Mutating a minibinder against an Hsp20/alpha crystallin family protein

The target, an Hsp20/alpha crystallin family protein from a Phycisphaerae bacterium: MIRIQAGSARFDDVILQVNHFMDQFMQKSFFRFKPCGNWQPVINLYEIPDAFYICVDLAGVDPKQVELHVENKLLHIMGHRVTPAPTGGTSARIHVMEIDHGPFCRSVNIPDGVDIDKIKAHYTQGLLWINLPKKSQNVRIDRREVETNRIDLHRGHNEQR

The starting binder, 88 residues long: QKKRKVKVYLYKDDDGVWAQYRTKSGRIILRFVPLASREAIEAEVIEEVLEFLAEEEGDEEEVEVEIVYEEDYSFSESFEARIAALQQ

In the starting model, the binder's third strand ran alongside target strand V66 to E71, with binder I28 and L30 making backbone hydrogen bonds to target V70 and L68. The binder's first two strands met the target between D117 and Y123, and its second helix lay over target I48, Y53 and W129. All structures and outcomes here came from computation, and none from experiment.

The first candidate was I29K/L30N. Binder I29 had rested against target H69, and L30 against target L68. With these mutations, the predicted interaction was undermined. K29 formed a salt bridge to target E67 and N30 kept the backbone pairing, but the binder shifted and its I28 lost contact with target V70. Polar side chains may suit this partly hydrophobic seam poorly, though neither mutation was tried alone.

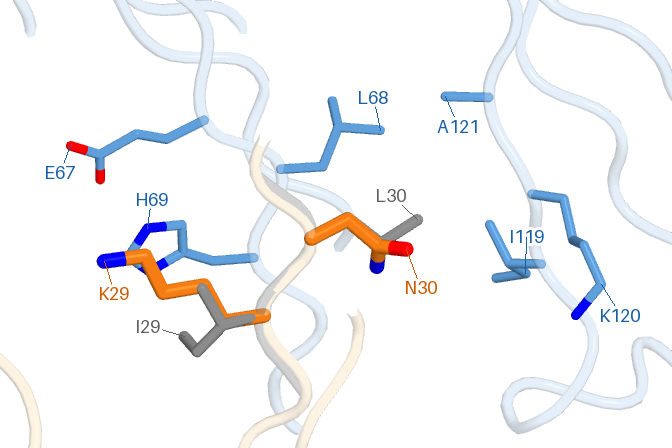
Binder I29K/L30N near target E67, L68 and H69, with old side chains in gray, new ones in orange and target residues in blue. Each close-up shows one of several predicted models, with close polar atoms joined by dashes; the text counts only contacts that most of the models share.

F79H changed a second-helix residue that lay against target Y53 and W129. It was likely a wash. The histidine hydrogen-bonded to Y53 and touched target N131 instead of W129, and the binder moved somewhat. The polar contact may have offset the lost aromatic packing. The starting design remained the parent sequence.

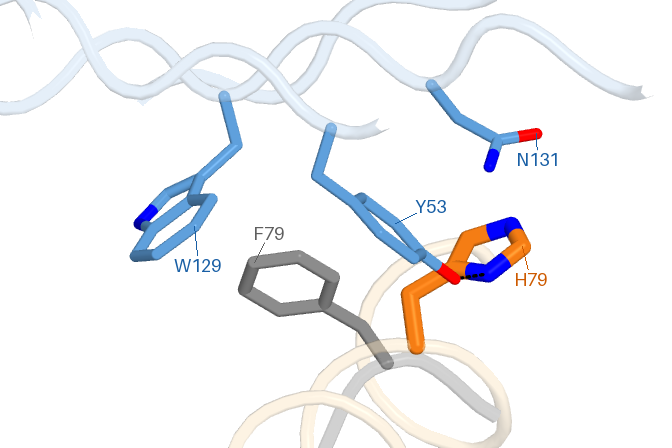
Binder F79H with target Y53, W129 and N131.

Next came S78D, at a neighboring serine that had no consistent contact with the target. This variant was predicted to be a better binder, and it became the parent sequence. The aspartate only grazed target Y53 and N131, but the binder settled differently. Its F75 gained target Y53 and I130, and its E55 formed a salt bridge with target R32, while its F79 and I83 left W129. The benefit may have come more from this reseating than from the aspartate's own contacts.

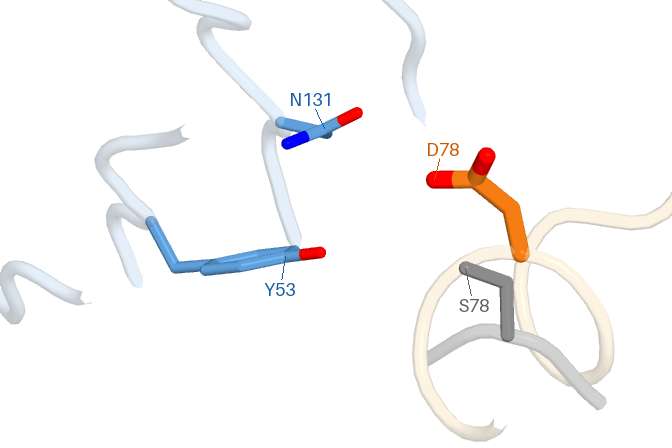
Binder S78D with target Y53 and N131.

F75L/L86A shrank two side chains on the same helix. Binder F75 had reached across target Y53, K120 to H122 and W129 to N131, while L86 touched target I48 and P49. Carrying both, the binder was expected to bind worse than the parent sequence. L75 kept only A121, and A86 only I48. The lost reach of the phenyl ring was the likeliest cause, though the alanine may have contributed.

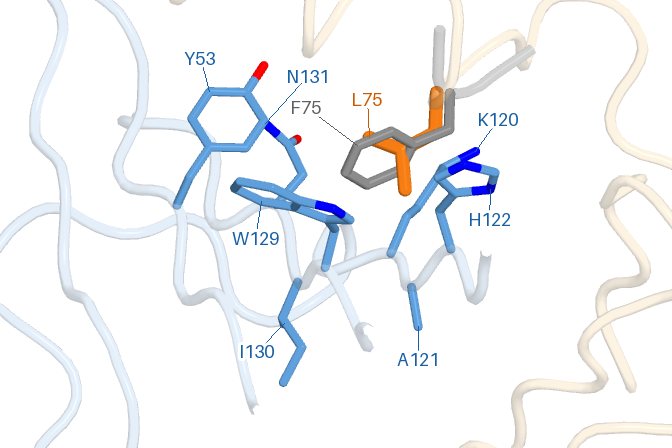
Binder F75L with target Y53, K120 to H122 and W129 to N131.

In D13E/Y73E, binder D13 had hydrogen-bonded to target H122 and the backbone of Y123, and binder Y73 had leaned on target K120. Following these mutations, the modelled complex was far less stable. E13 kept the bond to H122 but lost the one to Y123, and E73 made no lasting contact despite its charge. An extra methylene may have spoiled the geometry at 13, but the loss of the tyrosine could have mattered too.

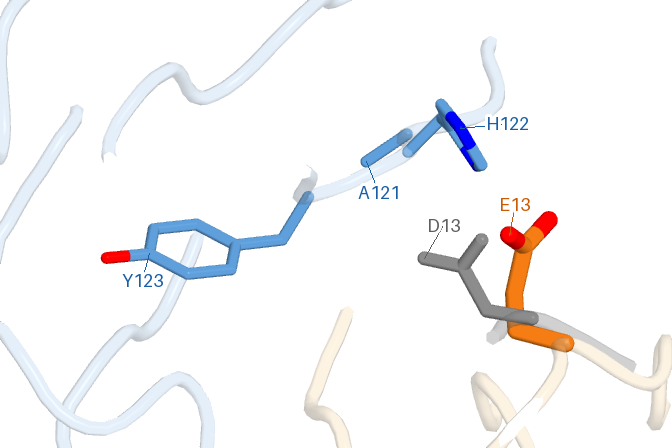
Binder D13E with target A121, H122 and Y123.

E70D shortened a binder loop residue that formed a salt bridge with target K120. Introducing it left the predicted affinity about the same. The aspartate no longer reached the target, so the bridge apparently contributed little, as is common for ion pairs exposed to water.

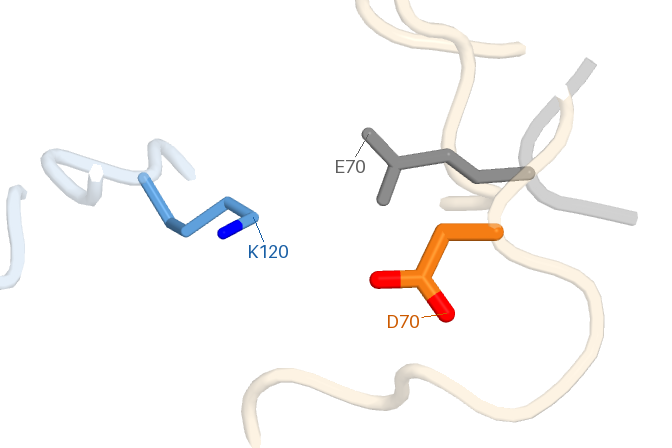
Binder E70D with target K120.

D59G/Y69W altered a loop and the fourth strand of the binder, at positions where neither residue engaged the target. Once they were made, the computed interaction was strengthened, and both joined S78D in the parent sequence. The new residues made no consistent target contact either. Elsewhere, binder Q20 moved its hydrogen bond from the backbone of target D117 to that of I119, binder R31 gained one to the backbone of target K64, and binder E55 lost its salt bridge. The contacts did not clearly explain the gain, and neither mutation could be credited alone.

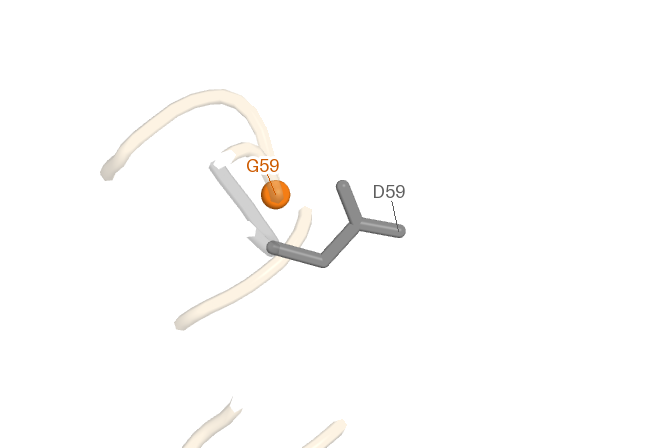
Binder D59G, with no target residue close enough to be drawn.

Y73W/F79Y enlarged two binder aromatics, which touched target K120 and Y53 respectively. The pair was likely a setback. Both contacts survived and Y79 added target W129, but binder F75 lost target K120 and A121. One or both larger side chains may have nudged F75 out of place.

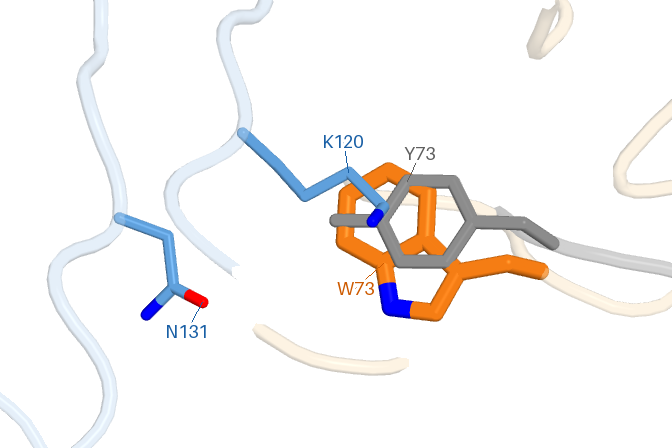
Binder Y73W with target K120 and N131.

D13Q/E55A changed the aspartate bonded to target H122 and Y123, along with a first-helix glutamate that just brushed target F30. This variant was a far worse binder than the parent sequence in the prediction. Q13 kept the bond to the Y123 backbone but lost the one to H122, and A55 stood clear of the target. Given how little E55 had touched, position 13 was the stronger suspect.

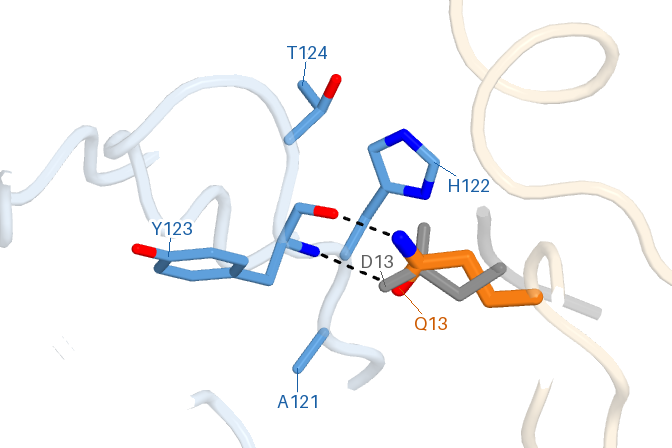
Binder D13Q with target A121 to T124.

F52L replaced a first-helix ring that sat against target H69. With leucine there, the binder was expected to bind like the parent sequence. L52 only skimmed target E67, which binder I29 now also touched. The ring's contact with H69 seemed dispensable.

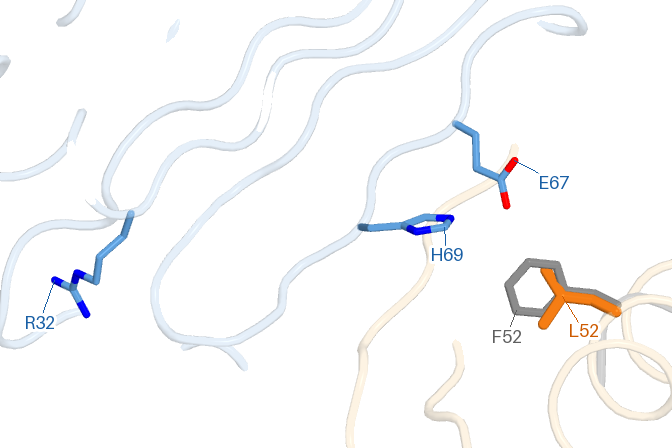
Binder F52L with target R32, E67 and H69.

Q20K/E44R introduced two positive charges. Binder Q20 had bonded to the backbone of target I119, and binder E44 had formed a salt bridge with target K64. The modelled complex was about equally stable afterward. K20 bonded to the backbones of both D117 and I119, although it sat near the like charge of target K120. R44 lost the bridge, while binder E55 regained its own with target R32. These effects may have been small or may have cancelled.

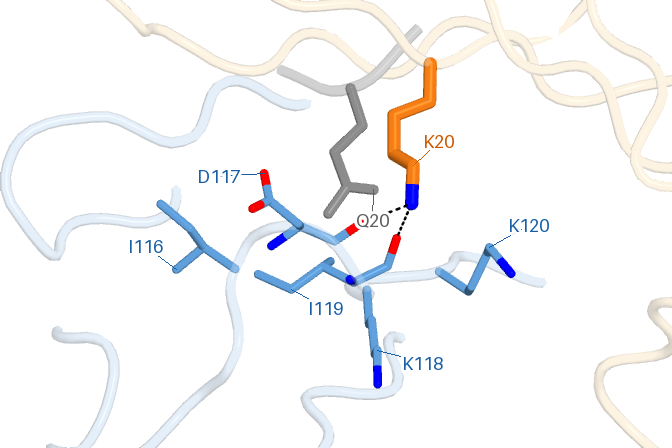
Binder Q20K with target I116 to K120.

F52Y added a hydroxyl to the binder ring beside target H69. Predicted affinity was essentially kept. The tyrosine made only glancing contact with target E67 and H69, again suggesting that position 52 was peripheral.

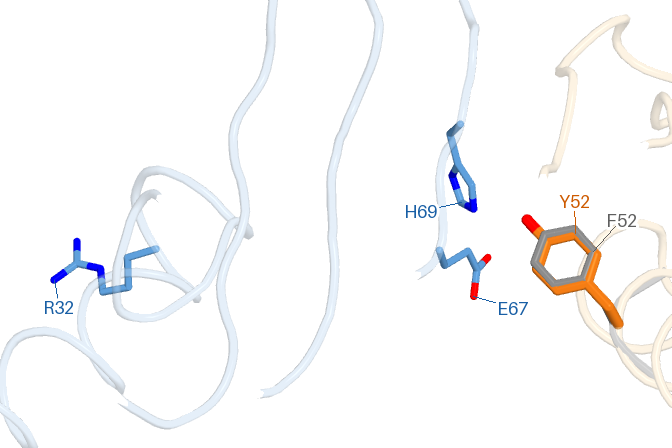
Binder F52Y with target R32, E67 and H69.

D13R/F79L reversed the charge facing target H122 and Y123 and removed the binder ring lying on target Y53. With both in place, the predicted interaction was severely undermined. R13 still touched H122 but made neither hydrogen bond, whereas L79 kept Y53 and added target W129. Every replacement of D13 had now lost at least one of its bonds and come with a large drop. That pointed to a need for the short carboxylate, although each had been accompanied by another mutation.

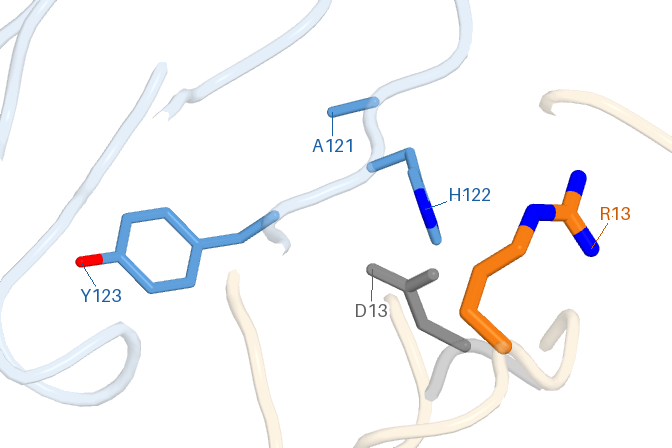
Binder D13R with target A121, H122 and Y123.

Q20W put a bulky ring in place of the binder glutamine bonded to the backbone of target I119. It probably made little difference. The tryptophan kept that bond and lay against target D117. Glutamine, lysine and tryptophan can all donate a hydrogen bond, which may be all this position needed.

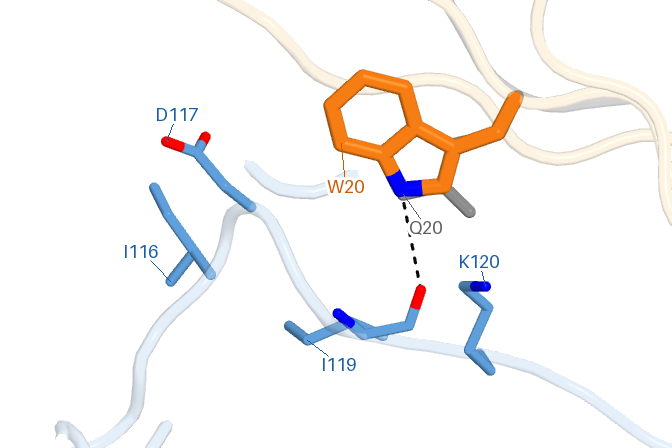
Binder Q20W with target I116, D117, I119 and K120.

E55S trimmed the binder glutamate at the fringe of target F30. The variant was predicted to be about as good a binder as the parent sequence. The serine did not engage the target, and this tolerance further implicated D13Q in the earlier D13Q/E55A result.

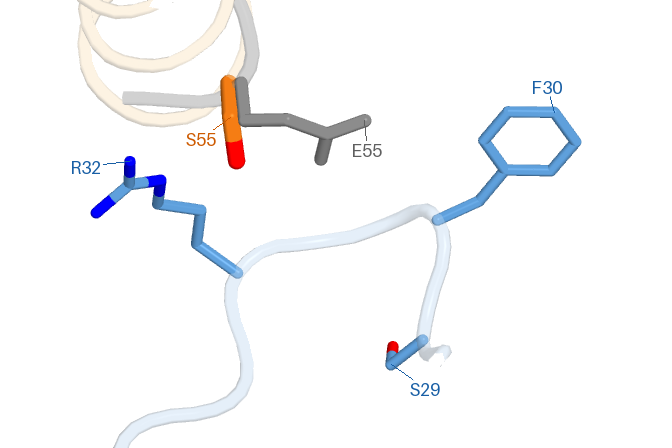
Binder E55S with target S29, F30 and R32.

The best design overall therefore carried D59G/Y69W/S78D. It was predicted to bind far better than the starting design, with a confidently modelled interface in which binder D78 hydrogen-bonded to target N131.

Its sequence: QKKRKVKVYLYKDDDGVWAQYRTKSGRIILRFVPLASREAIEAEVIEEVLEFLAEEEGGEEEVEVEIVWEEDYSFSEDFEARIAALQQ

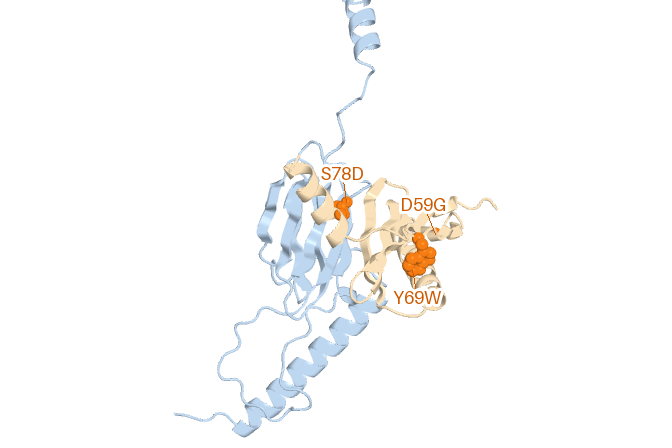
The whole final complex, with the target in pale blue, the binder in pale orange and the side chains that differ from the start as orange spheres.

For this target, the predictions favored a binder strand paired with target L68 and V70, with hydrophobic side chains at binder positions 28 to 30. They favored aspartate at binder 13, bonding to both target H122 and Y123, and phenylalanine at binder 75, spanning target Y53, K120 to H122 and W129 to N131. Around that ring, the preferred binder residues were tyrosine at 73, aspartate at 78, phenylalanine or histidine at 79 and leucine at 86. Binder Y11 and W18, which bonded to the backbone of target A121, were never varied. G59 and W69 were favored as a pair, for unclear reasons.

Binder positions 20, 44, 52, 55 and 70 tolerated the changes tried, and salt bridges came and went without tracking the outcome. The changes to avoid, mostly inferred from paired mutations, were replacing D13, shrinking F75, enlarging its aromatic neighbors and putting polar side chains at 29 and 30.